Mutating a minibinder against a bacterial antibiotic biosynthesis monooxygenase

The target is a bacterial antibiotic biosynthesis monooxygenase, or one domain of it: MIARTWNGRVPAHHADGFERHLLATGVAEAARLAGYAGAQILRDEANGHVEFRLITYWDDWAAIRRFAGEELTAAVLYPGDEAYELIPGTTVRHHLVSFGHPLTERPDAA

The starting binder has 66 residues: QPPTVEELREARKIVFAAIRQAIGKSASFLVRLPGGEELNLAELQRLFEELYERYERAKAEEAARQ

Co-folded model of the target and the binder:
């Protein structure tokens, strides 16, 4: 399993709108592809901005190539990203997942 | 004459679209901007960072005039 990590930041007043946009674009597109294994969105707020970290999880490199194409370290940016005053990462990092404890669903899973 | 907040927002939007075209391309791939400049990804990123700083400053100056 491979983690693909993207970073970008927006002004704090755009954070909730940008997260919805990110879910509707990058996460939704990734989730339709074979070999997608999950995602996390992380936030860190400082200096009137929120830094987003999107981590997508993939079975193998072939799955990532289906999403990102041949330039694996290139970020995928979407139309409408600029409406949130996004300062985008243009590259991404990949890491082998060597250990993971599954996140539990804290609400009733039934 | 310094550019307005709206002019800076538009310039950032144009440069963002150019960055999207240049991502994943080689350093020899150039995007032509409306002003006639042709820039690769690294140059576009530097311009975008400069425009970000100018835009944030212009917004702060506009707010301070209240």
């Amino acid at each position: 399993m491979i983690a693909r990590t993207w970073n970008g930041r927006v002004p704090a007043h755009h954070a909730d709108g940008f997260e919805r946009h990110l879910l509707a674009t990058g996460v939704a597109e990734a989730a339709r592809l074979a070999g997608y294994a999950g995602a996390q969105i992380l936030r860190d707020e400082a200096n009137g901005h929120v830094e987003f970290r999107l981590i997508t999880y993939w079975d193998d490199w072939a799955a990532i190539r289906r999403f990102a194409g041949e330039e694996l370290t290139a970020a995928v940016l979407y139309p409408g990203d600029e409406a949130y005053e996004l300062i985008p990462g243009t590259t991404v990092r990949h890491h082998l997942v060597s250990f993971g404890h599954p996140l539990t669903e804290r609400p009733d899973a039934a | 004459q310094p550019p307005t907040v709206e002019e800076l927002r538009e310039a950032r939007k144009i440069v963002f679209a150019a960055i999207r075209q240049a991502i994943g391309k080689s350093a020899s791939f150039l995007v032509r901007l409306p002003g006639g400049e042709e820039l690769n990804l690294a140059e576009l990123q530097r311009l975008f960072e400069e425009l970000y700083e100018r835009y944030e400053r212009a917004k702060a100056e506009e707010a301070a005039r209240q």

The site lies mostly between target A74 and T90, where nonpolar L77, L86, I87 and P88 mix with acidic D81, E82 and E85. Target H49 sits on a nearby strand. The binder presents K13, F16 and R20 from its first helix, I23 from a loop, and a face of its second helix running from Q45 to K59.

All structures and binding outcomes here are computed, not measured. Each mutant is made from, and compared with, the best binder so far, called the baseline.

R20K+I23N changes the arginine that hydrogen-bonds to the target L77 backbone and lies along Y78 and P79, and the isoleucine touching target A74, L77 and T90. Our model estimates that binding falls sharply, and no reliable complex emerges. Lysine may poorly imitate arginine's flat guanidinium group, or asparagine may be too polar.

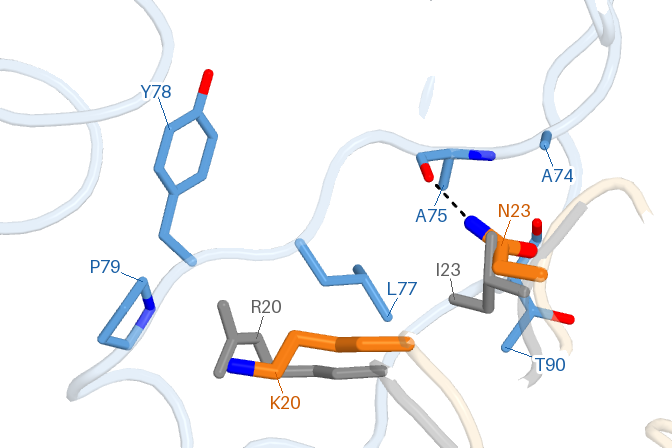
R20K+I23N near target A74, L77, Y78 and T90, with old side chains gray, new ones orange and target residues blue. Each close-up shows one of several predicted models, with close polar atoms joined by dashes; the text follows the consensus of the predictions, so the two can differ.

K13E+I23F+F48H+E56D alters that same isoleucine, contacts with target E82 (from K13) and P88 (from F48), and an acid near target E85. If these mutations are made, binding is likely to be much poorer. The binder's placement is uncertain, though charge repulsion at 13 and crowding at 23 are plausible causes.

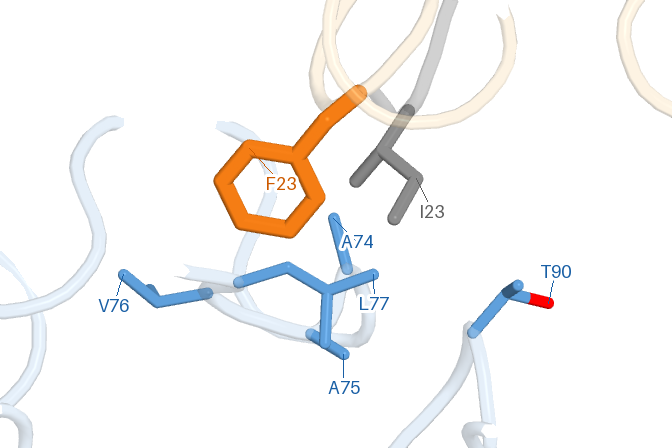
I23F overlaid on the baseline, near target A74, L77 and T90.

In R12Q+F16N+Y52F+Y55R, the old arginine only grazes the target, the phenylalanine nestles among target L77, D81, E82, L86 and P88, and the tyrosines hydrogen-bond to target H49 and E85. The complex is likely far looser than the baseline's. Losing the F16 ring is a reasonable suspect, but no dependable structure confirms it.

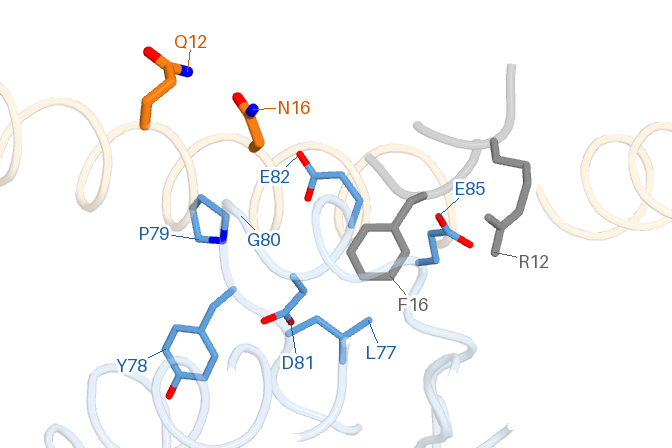
R12Q+F16N overlaid on the baseline, near target L77, D81, E82 and E85.

R12P+Y55F replaces the arginine skimming target E85 through I87 and removes the hydroxyl bonded to E85. With these applied, predicted binding is greatly reduced, with no clear docking. Proline probably disturbs the first helix.

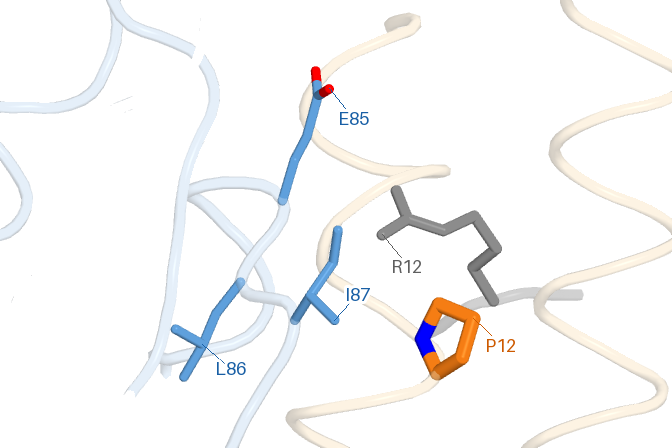
R12P overlaid on the baseline, near target E85, L86 and I87.

A27P+Y52H+Y55L+K59Y changes a loop alanine without steady contacts, the tyrosines bonded to target H49 and E85, and the lysine salt-bridged to E85. Predicted affinity stays about the same. Binder H52 rests on target I87, L55 brushes target E85, and Y59 hydrogen-bonds to that acid, perhaps offsetting the lost bonds. The starting design remains the baseline.

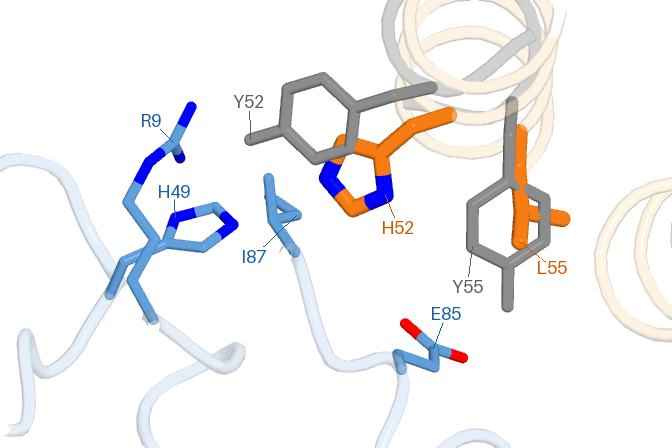
Y52H+Y55L beside target H49, E85 and I87.

R20K+I23Q returns to two residues that lie against target L77. This mutant is predicted to be far looser and finds no settled position. Because R20K again accompanies a polar residue at 23, their effects cannot be separated.

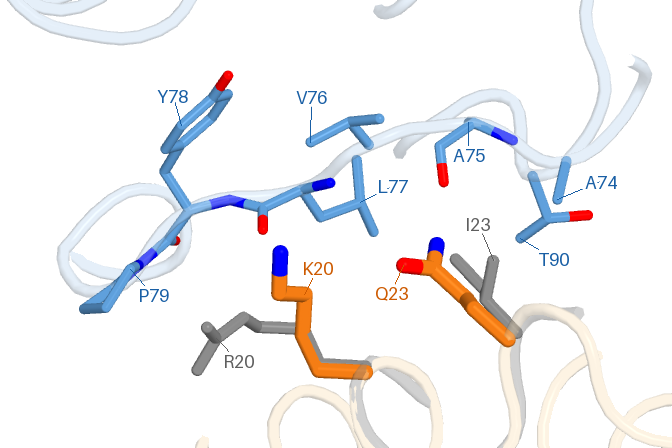
R20K+I23Q overlaid on the baseline, near target A74, L77, Y78 and T90.

F16L+Y52L+E56D+K59F replaces the rings against target L86 and H49, along with the acid and base near target E85. Our model estimates greatly diminished binding and cannot place the binder reliably. Leucines may cover too little of the surface the rings occupied, and phenylalanine cannot form a salt bridge.

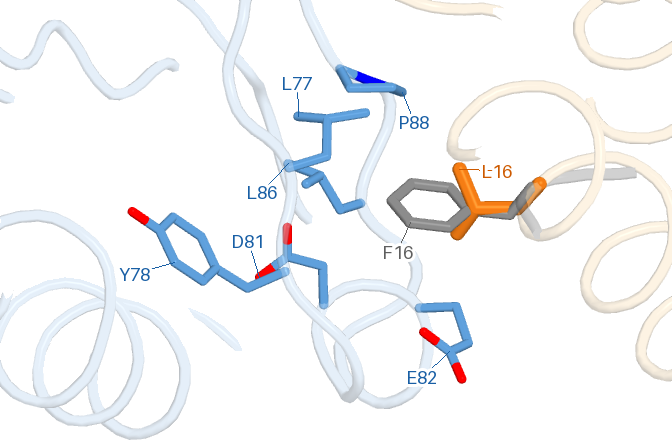
F16L overlaid on the baseline, near target D81, E82, L86 and P88.

F48H+Y52H changes the phenylalanine on target P88 and the tyrosine touching target H49 and I87. If both are made, binding is expected to be much better, and this mutant becomes the baseline. Binder H52 keeps the hydrogen bond to target H49 and the packing against I87, while binder H48 makes only glancing contact and L41 now reaches target T90. Smaller rings may let the second helix seat better.

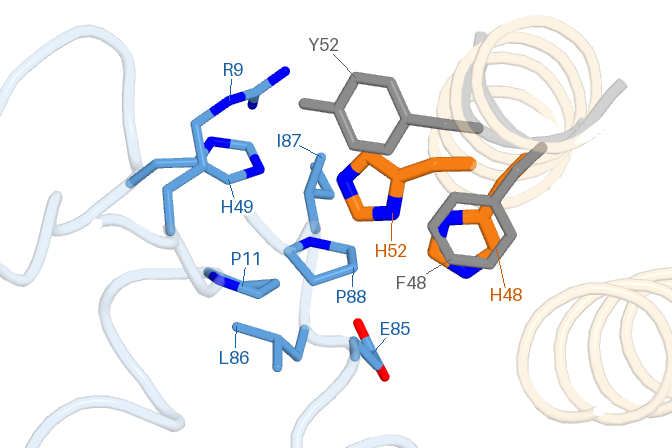
F48H+Y52H beside target H49, I87 and P88.

R12P+K13E+I23D+K59H affects salt bridges to target E82 (now made by R12) and E85 (from K59), a light touch on E82 from K13, and the loop's nonpolar contact. The complex is likely much looser than the baseline's, and its geometry is uncertain. A helix-breaking proline and extra acids facing an acidic site could both contribute.

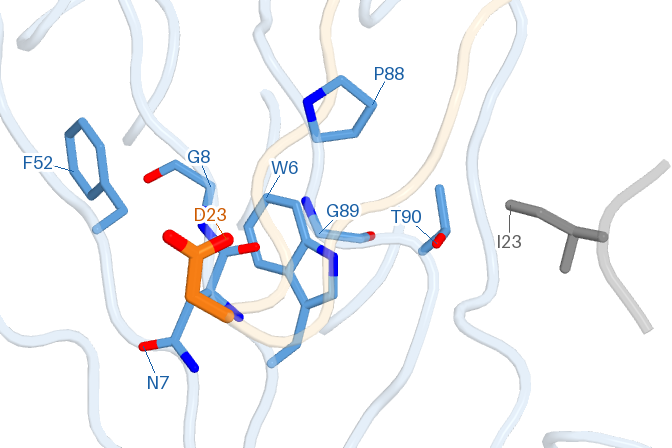
I23D overlaid on the baseline, with target P88, G89 and T90.

K13Y+F16S+R20M+I23Y replaces the lysine grazing target E82 and three residues gathered around target L77. With these applied, modelled binding drops steeply, leaving no trustworthy arrangement. Serine presumably cannot fill the ring's space, and methionine cannot donate arginine's hydrogen bond.

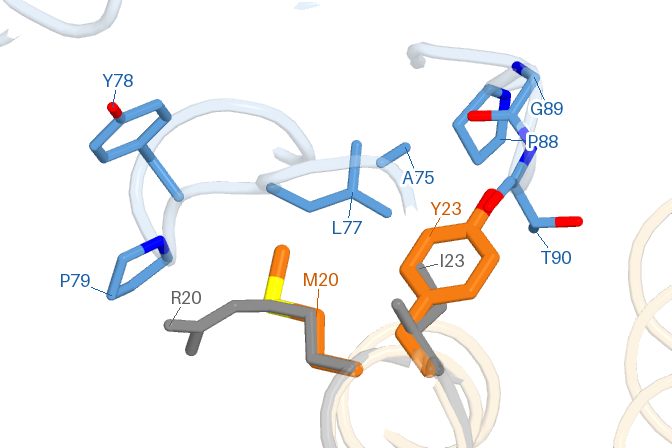
R20M+I23Y overlaid on the baseline, near target L77, Y78, P79 and T90.

I23V+E43Q+Y55L+E56Q changes the loop isoleucine, a glutamate without steady contacts, and the tyrosine and glutamate beside target E85. Affinity is predicted to increase, and all four mutations are carried forward. Binder V23 touches target A74, A75 and T90, L55 lies against target E85, and Q56 hydrogen-bonds to it. Binder R12 also gains a bond to the target L86 backbone. Trading repulsion for a hydrogen bond at 56 may help, though no mutant isolates it.

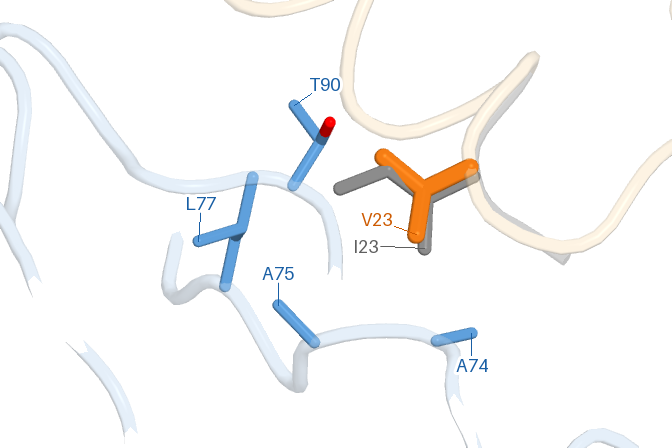
I23V beside target A74, A75, L77 and T90.

R12G+K13A removes the arginine engaging target E82, E85 and L86, and trims the lysine resting on E82. This mutant is predicted to be tighter and becomes the baseline. Binder G12 has no lasting contact and F16 leaves target L77, but A13 still touches target E82. Binder R9 now salt-bridges to target E85, and K59 hydrogen-bonds to target H13. Shedding two long side chains may permit a shift that repays the lost bonds.

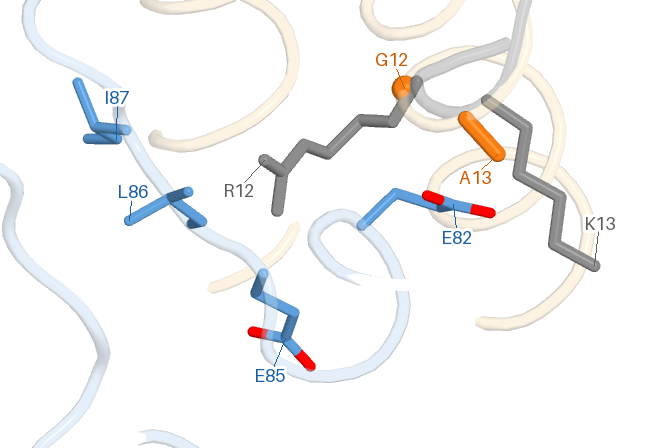
R12G+K13A beside target E82, E85 and L86.

F16W+R20Q enlarges the ring among target D81, E82, L86 and P88, and shortens the residue bonded to the target L77 backbone. Our model estimates a large loss of binding. W16 keeps the same partners, but Q20 only skims target L77 and Y78, and binder A13, V23 and K59 each lose a contact. The missing arginine seems the likelier cause, although tryptophan could also displace the binder.

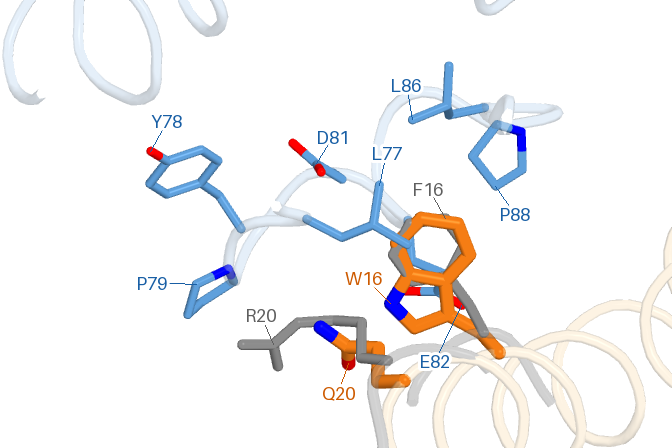
F16W+R20Q beside target L77, Y78, D81, E82 and P88.

F16Y+E49S+H52Y+K59L alters that same ring, a glutamate on target I87, the histidine bonded to target H49, and the lysine linking target H13 and E85. If these are made, binding is expected to be far poorer. Y16 adds a hydrogen bond to target D81 and Y52 keeps the histidine's partners, but binder S49 loses contact and L59 scarcely reaches target E85. The losses along the second helix may outweigh the new bond.

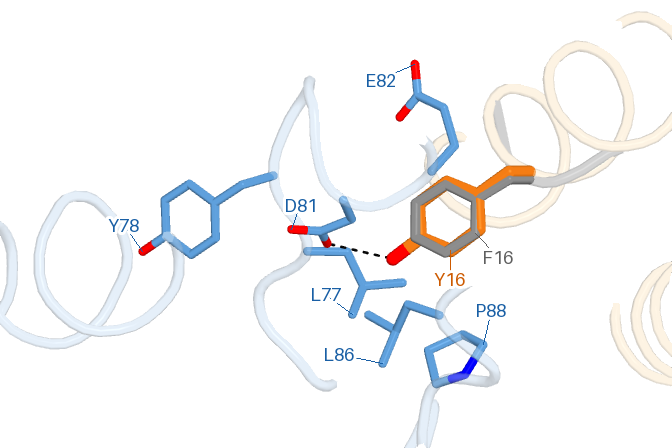
F16Y beside target D81, E82, L86 and P88.

R9Q+V23N+H52R+L55Y changes two residues contacting target E85, the valine on target A74, A75 and T90, and the histidine beside target H49. The modelled complex is much looser than the baseline's and has no well-defined structure. A lost salt bridge, a polar loop contact or arginine's length at 52 could each be responsible.

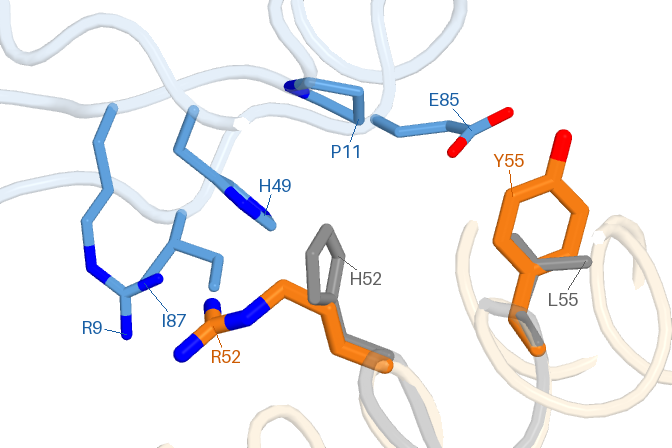
H52R+L55Y overlaid on the baseline, near target P11, H49, E85 and I87.

H48M+K59W replaces the histidine on target I87 and the lysine bonded to target H13 and E85. With both applied, predicted binding is greatly reduced, and there are no reliable contacts to explain why. Tryptophan's bulk and lack of charge may matter, but methionine could share the blame.

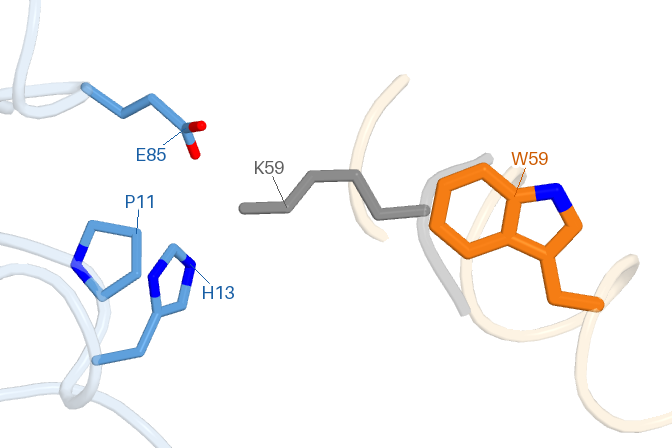
K59W overlaid on the baseline, near target P11, H13 and E85.

The best design, predicted to bind far better than the start, carries R12G+K13A+I23V+E43Q+F48H+Y52H+Y55L+E56Q: QPPTVEELREAGAIVFAAIRQAVGKSASFLVRLPGGEELNLAQLQRLHEELHERLQRAKAEEAARQ

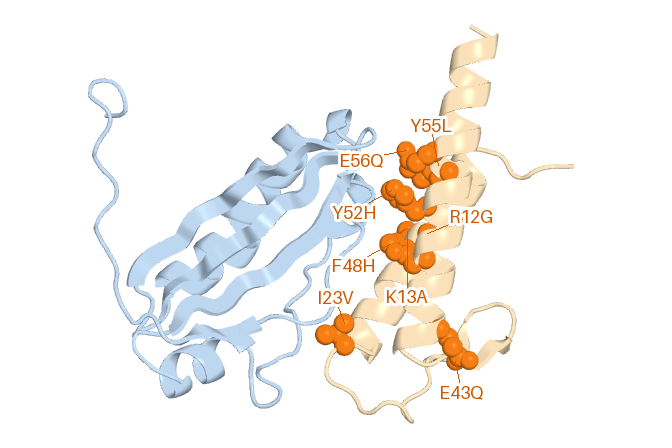
The final complex, with the target pale blue, the binder pale orange and mutated side chains as orange spheres.

The predictions favor keeping binder F16 against target D81, E82, L86 and P88, and binder R20 on the target L77 backbone. Every mutant replacing either fares much worse, though none does so singly. Position 23 suits valine or isoleucine, and small residues at 12 and 13 work as a pair. On the second helix, they favor histidines at 48 and 52 over target I87, with L41 and Q45 meeting target T90. Target E85 is best surrounded by positive or neutral partners, here binder R9, L55, Q56 and K59. Judging from combined mutations, the things to avoid are proline in the first helix, acids facing target E82 or E85, polar or aromatic residues at 23, and trading K59 for a nonpolar side chain.